Side-chain swaps in a nanobody against a Prolixibacter stress responsive alpha/beta barrel protein

The binder covers a mostly helical surface of the stress responsive alpha/beta barrel protein from Prolixibacter, where hydrophobic side chains lie among acidic and basic ones. It is a 126-residue nanobody that reaches this surface with its CDR2 and CDR3 loops. All structures and binding outcomes here are computed, not measured.

Target sequence: MINHTVLFKMKDFDSSSAKKEAIEKLTAALLNLKNEISELKHIEVNQHYTLDAPSFDICLVTHFENIDDLDVYRVHPEHLKVIDLVKELTTERAAVDFNF

Starting binder sequence: QVQLQESGGGLVMTGGSLRLSCAVSGRTVSDLVMAWFRQAPGKEREFVSGMFSYTGISYSADSVKDRFTISRDKTKNTVYLQMNSLKPEDTAVYYCAADTSGSMDALLFEEDYDYWGQGTQVTVSS

The predicted pose of the binder on its target:
């Protein structure tokens, strides 16, 4: 199987309340992908234990049967909608893909 | 050390076809995420079509998905953009781009591409 793990760093927000709301919005959008994309076999979304993380704020873990399914997921219409939200709310991404 | 060189642009009438080529040197084309972007006068550069490394799974922007097809030829180490049913709104400079970094998730994000060609002009006249 393929593990696709992604870290997100949120943009600066006017308040911790605004940042928390943005994290919750992105988390909900990411988790909903499991309902829409059959190639997505598992999803976890976790945030840094404080809102003032020194580096990355969110960790996404996803599982796929193979790399073809991962690339199908990447261009799936529902995933592309979430990419628009990522572009709006985040400033950095890092990823690793590995077999397990 | 990846170098990209576009060719095949030119003047074409509405409804016509062109095939753009992007010659790749320094790396095997199938090891790269490859994409085409375009920039019309007075507009920002926008994604046109892209292809993932290894799998060759591709995606094209909604505005061109029925008309444009990205492909690659490993023997010539080249990526193509077949452009059919051209419209005046397709007039732009077309850029080939490559990602070697393994950056996540987006054929669409121009900031994720490490290498860019010089561009080739496509002009679609009425």
């Amino acid at each position: 199987m393929i593990n696709h793990t992604v870290l997100f760093k949120m943009k600066d927000f006017d308040s911790s309340s605004a940042k928390k709301e943005a994290i919750e919005k992105l988390t909900a959008a990411l988790l909903n992908l499991k309902n829409e994309i059959s190639e997505l076999k598992h999803i976890e979304v976790n945030q840094h234990y404080t809102l003032d993380a020194p580096s990355f704020d969110i960790c996404l873990v996803t599982h796929f049967e193979n790399i073809d399914d991962l690339d199908v997921y990447r261009v799936h219409p529902e995933h592309l909608k979430v990419i628009d939200l990522v572009k709006e709310l985040t400033t950095e991404r890092a990823a690793v893909d590995f077999n397990f | 050390q990846v170098q990209l060189q576009e060719s095949g642009g030119g003047l074409v009438m509405t409804g016509g076809s062109l095939r753009l080529s992007c010659a790749v040197s320094g790396r095997t084309v199938s090891d790269l995420v490859m994409a085409w972007f375009r920039q019309a006068p007075g507009k920002e550069r926008e994604f046109v079509s892209g292809m993932f490394s290894y799998t060759g799974i591709s995606y094209s922007a909604d505005s061109v998905k029925d008309r444009f097809t990205i492909s690659r030829d490993k023997t010539k180490n080249t990526v193509y953009l077949q452009m059919n049913s051209l419209k005046p709104e397709d007039t732009a400079v077309y850029y080939c781009a490559a990602d070697t970094s393994g950056s996540m998730d987006a054929l669409l994000f121009e900031e994720d591409y490490d290498y860019w060609g010089q561009g080739t002009q496509v002009t679609v006249s009425s």

Numbering is sequential along each chain and follows no antibody scheme. Each variant is built from and compared with the parent sequence, the best design at that point.

1. Change: binder Ser53 to Asp and Asp105 to Glu. Ser53 in CDR2 grazes target Asp71, while Asp105 in CDR3 forms a salt bridge with target Arg74 and rests against Ile83. Predicted effect on the binder's hold: neither tighter nor looser. Asp53 has no lasting partner, and Glu105 trades the salt bridge for hydrogen bonds to target His4 and His79, which may compensate. Neither swap is kept.

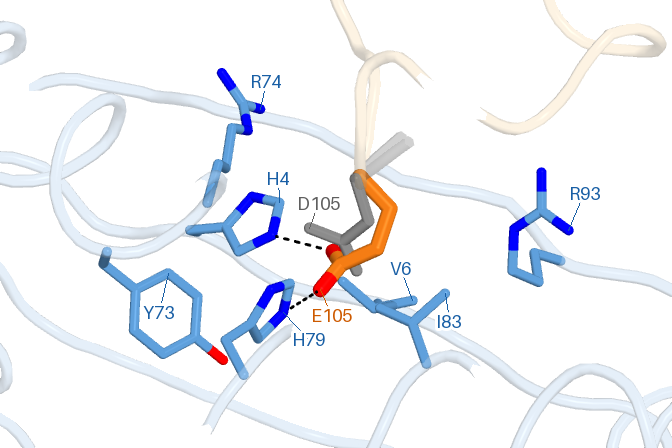
Asp105 to Glu, with the old side chain gray, the new one orange and target residues, including His4, Arg74, His79 and Ile83, blue. Dashes in these pictures mark polar contacts in a single prediction; only those that persist from model to model count as bonds in the text.

2. The swaps are Thr55 to Lys in CDR2 and Phe109 to Leu in CDR3. Thr55 touches target Ile67 and hydrogen-bonds to Asp71; Phe109 lies against target Ile83 and Lys87. The model says the pair weakens the interface. It cannot place this variant reliably, so the new contacts are unknown and this result alone implicates neither swap over the other.

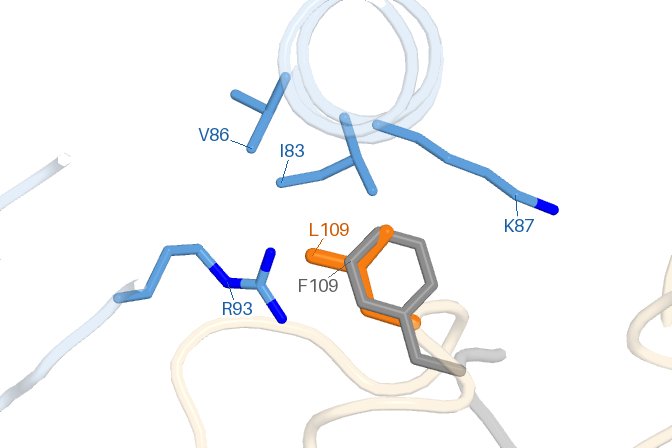
Phe109 to Leu beside target Ile83, Val86, Lys87 and Arg93.

3. Met104 to Ile alters a CDR3 residue that only brushes target Arg93. Predicted binding under this swap is preserved. Ile104 brushes target Arg74 instead, so probably neither side chain contributes much. The parent sequence stands.

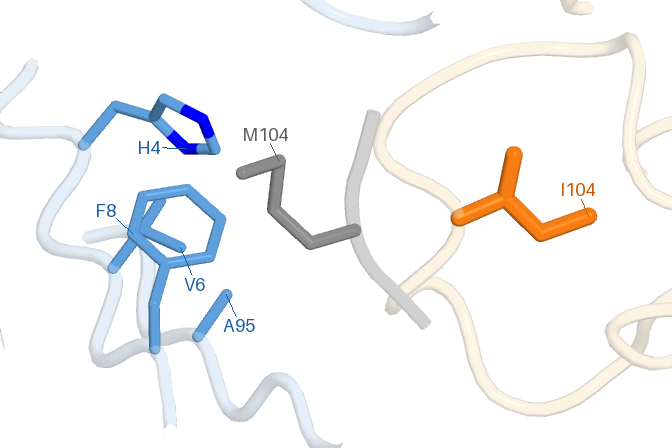
Met104 to Ile with target His4, Val6, Phe8 and Ala95.

4. This variant combines binder Thr55 to Trp with Asp112 to Lys. Thr55 engages target Ile67 and Asp71, while Asp112 in CDR3 has no regular partner. In terms of binding, the pair is expected to make the binder far inferior to the parent sequence. No dependable complex emerges. An indole may be too large for the threonine's site, though the charge reversal could also matter.

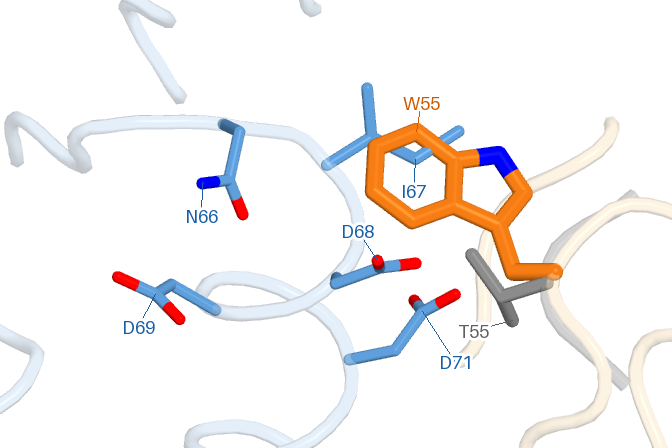
Thr55 to Trp, laid onto the parent's pose, near target Ile67, Asp68 and Asp71.

5. Ser103 to Thr adds a methyl group to a CDR3 residue with no sustained target contact. Prediction: the swap leaves binding as is. Thr103 only skims target Arg74, Ala95 and Asp97, apparently too lightly to matter here, and the parent sequence is unchanged.

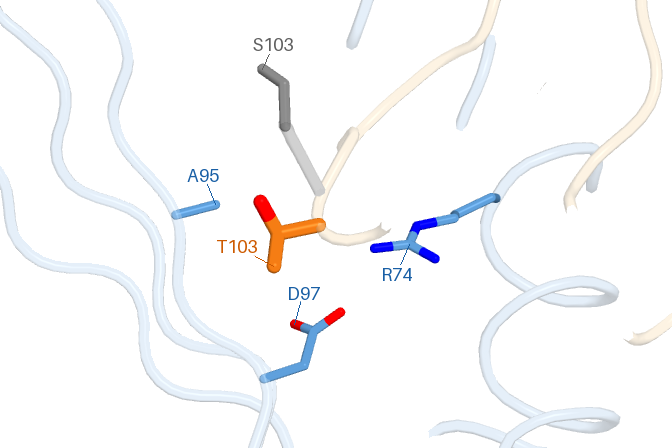
Ser103 to Thr, with the parent laid onto the new pose, near target Arg74, Ala95 and Asp97.

6. The binder swaps are Phe52 to His and Asp105 to Ala. Phe52 in CDR2 lies across target Asp71, Arg74 and Val75, and Asp105 pairs with target Arg74 and touches Ile83. Against the target, the variant is predicted to perform far worse than the parent sequence. Its placement is uncertain. Losing a hydrophobic ring, a salt bridge or both could account for the drop.

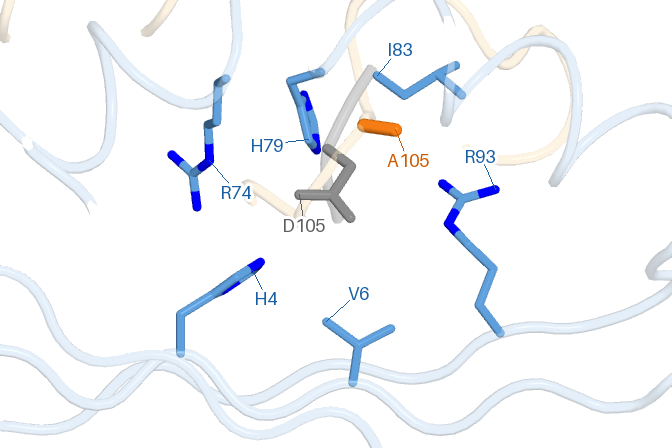
Asp105 to Ala among target His4, Arg74, Ile83 and Arg93.

7. Change: Glu111 to Trp, at a CDR3 position with no consistent target contact. Computed effect on the binder's hold: neither tighter nor looser. Trp111 leans on target Lys87, while binder Tyr54 gains target Ile67 and binder Ile57 shifts from target Asp68 to Val72. Packing against a flexible lysine may be worth little, and the swap is not kept.

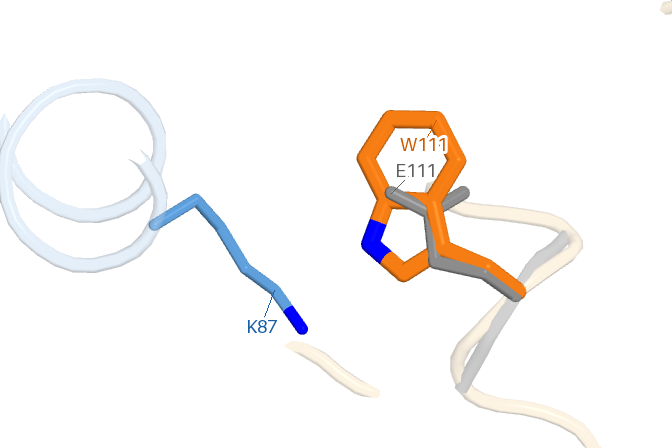
Glu111 to Trp, with the parent laid onto the new pose, beside target Lys87.

8. Binder Thr55 to Lys now comes alone, replacing the side chain that meets target Ile67 and hydrogen-bonds to Asp71. The model says it weakens the interface, and offers no trustworthy arrangement of the complex. Lysine might seem suited to this acidic patch, but charge apparently cannot replace the fit of a short side chain with a hydroxyl.

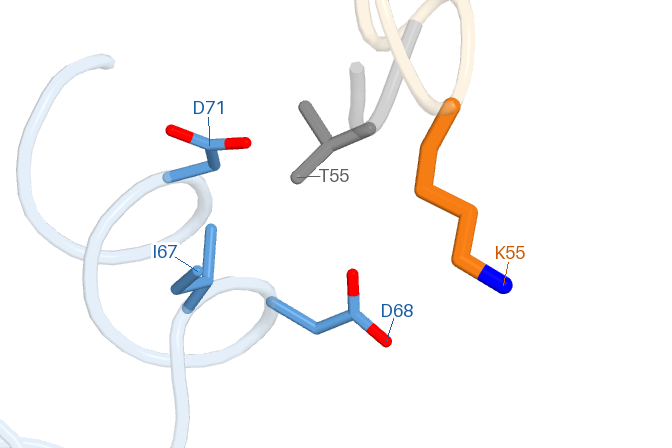
Thr55 to Lys beside target Ile67, Asp68 and Asp71.

9. Tyr54 to Lys changes the neighboring CDR2 residue, which has no stable contact with the target. Predicted binding under this swap is improved. Lys54 just reaches target Ile67, and binder Ile57 exchanges target Asp68 for Val75. These contacts hardly explain the gain, although longer-range attraction to target Asp68 and Asp71 is plausible. Lys54 enters the parent sequence.

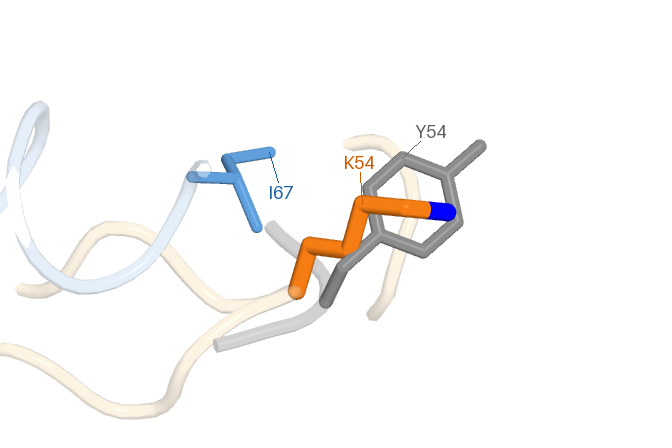
Tyr54 to Lys next to target Ile67.

10. The binder swaps are Thr55 to Tyr and Met104 to Gly. Thr55 sits against target Ile67 and Asp71, hydrogen-bonding to the latter, and Met104 grazes target Arg74 and Arg93. In terms of modelled binding, the pair makes the binder far inferior to the parent sequence. There is no reliable structure to inspect, but tyrosine may crowd the helix and glycine may loosen CDR3.

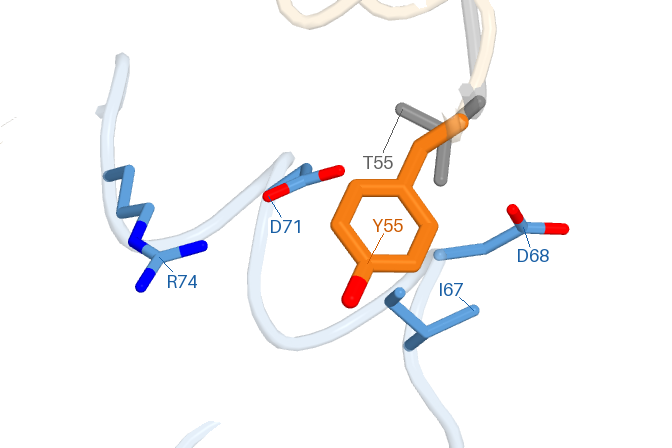
Thr55 to Tyr, laid onto the parent's pose, with target Ile67, Asp68, Asp71 and Arg74.

11. Leu107 to Arg replaces a CDR3 side chain that, in the current parent sequence, lightly touches target Val75. Prediction: the swap greatly weakens binding. The binder finds no convincing position on the target. So slight a contact does not explain the loss, but a positive charge may be unwelcome near the target's hydrophobic Val75 and basic Arg93.

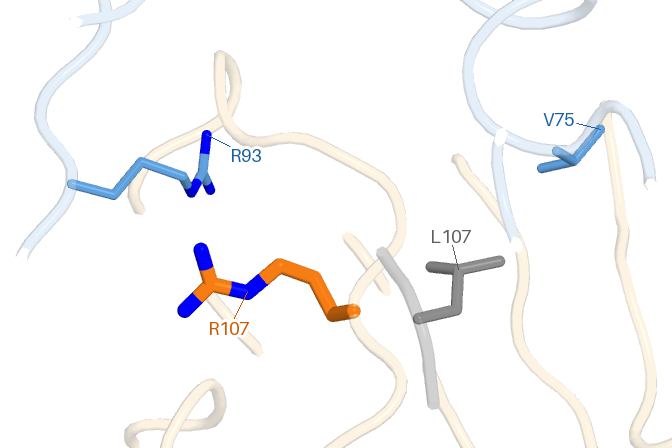
Leu107 to Arg with target Val75 and Arg93.

12. Binder Thr55 to Tyr is made on its own, at the residue that contacts target Ile67 and hydrogen-bonds to Asp71. Against the target, the variant is computed to perform far worse than the parent sequence. Its binding geometry is unresolved, but tyrosine suffices for a large loss without Gly104. Together with the lysine and tryptophan variants, this suggests a site with room only for a small residue.

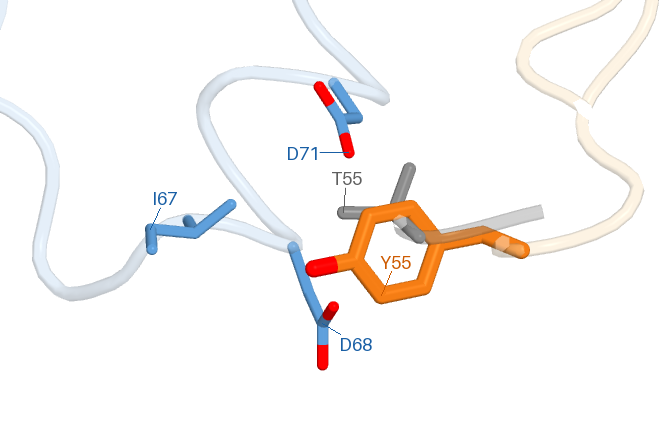
Thr55 to Tyr beside target Ile67, Asp68 and Asp71.

13. Change: binder Phe52 to Met and Asp105 to Gln. Phe52 covers target Asp71, Arg74 and Val75, and Asp105 in this parent forms its salt bridge with target Arg93. Predicted effect on the binder's hold: looser. Met52 keeps the ring's partners, but Gln105 only skims target Arg74 and Arg93. Binder Asp112 takes up a bridge to target Arg93, while binder Glu111 loses one to target Lys87. The missing carboxylate is a likely cause, though methionine may also pack less well.

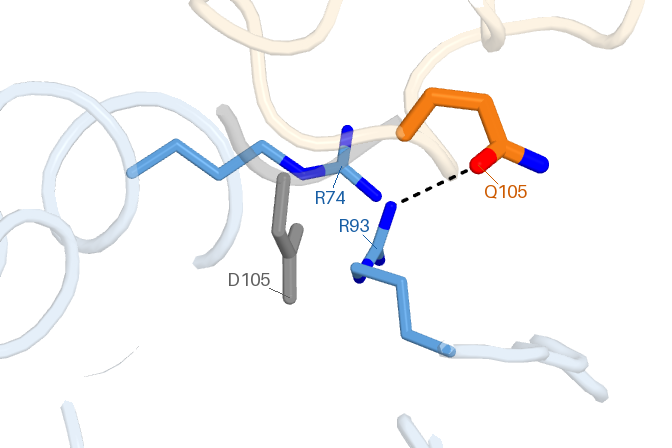
Asp105 to Gln, with the parent laid onto the new pose, near target Arg74 and Arg93.

14. Tyr59 to Met replaces a CDR2 ring resting on target Val75 and Leu80. The model says this swap strengthens the interface. Met59 touches the same residues, so the contacts alone do not show why. A flexible, nonpolar chain may fit this aliphatic patch more closely than a rigid phenol. Met59 joins Lys54 in the parent sequence.

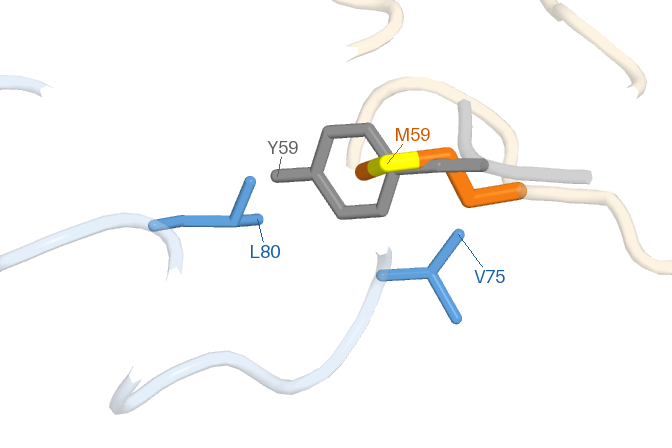
Tyr59 to Met against target Val75 and Leu80.

15. The CDR3 swaps are Ser103 to Thr and Phe109 to Ile. Ser103 now has a backbone hydrogen bond to target Arg93, and Phe109 lies on target Ile83 and Lys87. Computed binding under the pair is improved. Thr103 keeps the bond and adds packing against Ala95 on a target strand, while Ile109 retains only target Lys87. Binder Met104 gains a backbone hydrogen bond to target Arg74, although some other contacts lapse, including binder Leu108 with target Leu80. The loop may settle closer to the strand. Thr103 alone is neutral in an earlier parent and Ile109 is untested alone, so the credit goes to the pair, and both are carried forward.

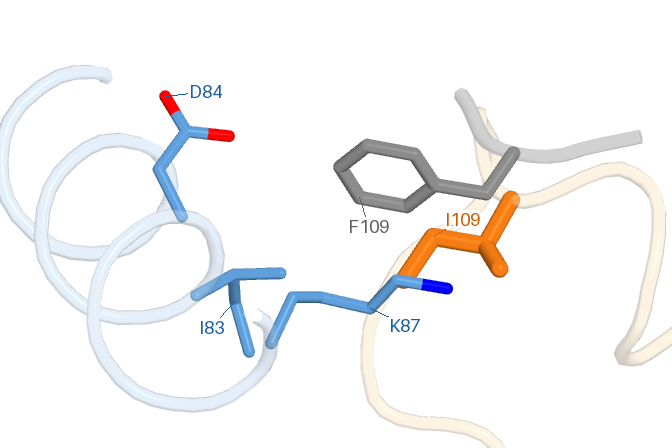
Phe109 to Ile near target Ile83, Asp84 and Lys87.

16. Binder Phe52 to Leu puts a branched aliphatic chain where the ring spans target Asp71, Arg74 and Val75. In terms of binding, this is predicted to make the binder far inferior to the parent sequence. Leu52 no longer reaches target Val75. Binder Ile57 also loses target Val72, Thr103 its bond to target Arg93, and Asp105 its bridge to target Arg74. The ring's breadth probably helps seat both loops.

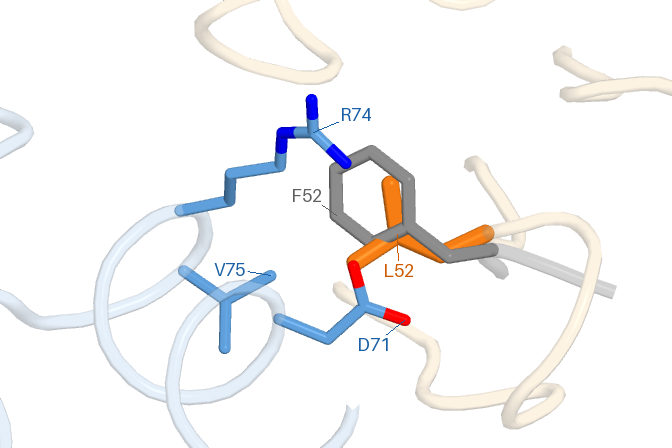
Phe52 to Leu over target Asp71, Arg74 and Val75.

17. The binder swaps are Thr103 to Gly and Met104 to Phe. The old residues make backbone hydrogen bonds to target Arg93 and Arg74 respectively, and Thr103 also touches target Ala95. Prediction: the pair weakens binding. Both new residues merely graze the target, and binder Asp105 loses its salt bridges to both arginines. A more flexible glycine or a bulkier phenylalanine could displace this stretch of backbone.

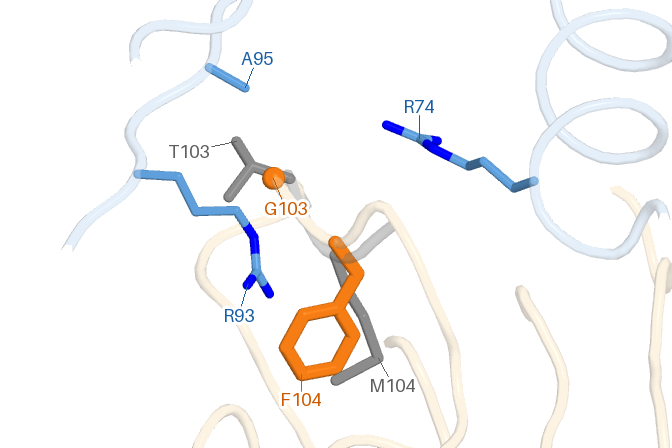
Thr103 to Gly and Met104 to Phe with target Arg74, Arg93 and Ala95.

18. The binder swaps are Thr103 to Ala and Asp105 to Ser. Thr103 engages target Arg93 and Ala95; Asp105 hydrogen-bonds to target His4 and bridges to Arg74 and Arg93. Against the target, the variant is expected to perform worse than the parent sequence. Ala103 keeps the backbone bond but loses target Ala95, and Ser105 retains only packing against target Arg93. Lost charge pairing is the likeliest reason, though neither swap is isolated.

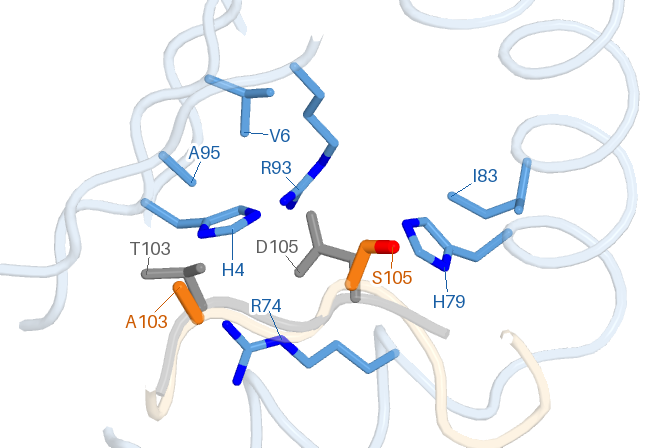
Thr103 to Ala and Asp105 to Ser among target His4, Arg74, Arg93 and Ala95.

The best design is variant 15, carrying Tyr54 to Lys, Tyr59 to Met, Ser103 to Thr and Phe109 to Ile. Its predicted binding is far better than the starting design's, and its interface is modelled with moderate confidence.

Final binder sequence: QVQLQESGGGLVMTGGSLRLSCAVSGRTVSDLVMAWFRQAPGKEREFVSGMFSKTGISMSADSVKDRFTISRDKTKNTVYLQMNSLKPEDTAVYYCAADTSGTMDALLIEEDYDYWGQGTQVTVSS

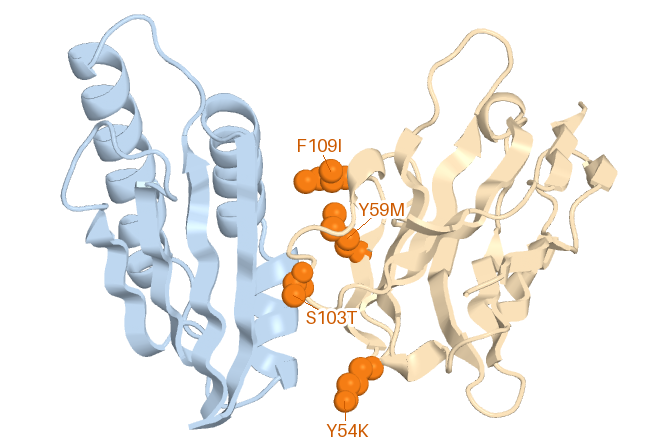
The final complex, with the target pale blue, the binder pale orange and side chains that differ from the start as orange spheres.

Against this target, the predictions favor a CDR2 fitted closely to the helical surface. Phe52 supplies a broad ring over target Asp71, Arg74 and Val75, and Thr55 a small hydrogen-bonding partner for target Asp71. Nonpolar Ile57 and Met59 cover target Val72, Val75 and Leu80, and lysine is preferred to tyrosine at peripheral position 54.

In CDR3, they favor an acid at position 105, facing target His4, Arg74 and Arg93. The glutamate variant holds level, whereas every variant neutralizing this position falls behind, each with a second swap present. They also favor Thr103 together with Ile109, in a loop that makes backbone bonds from positions 103 and 104 to the target's arginines, rests Ala106 on target Ile83 and pairs Glu111 with target Lys87. They argue against long or bulky residues at binder position 55, leucine at 52, arginine at 107, and glycine at 103 combined with phenylalanine at 104.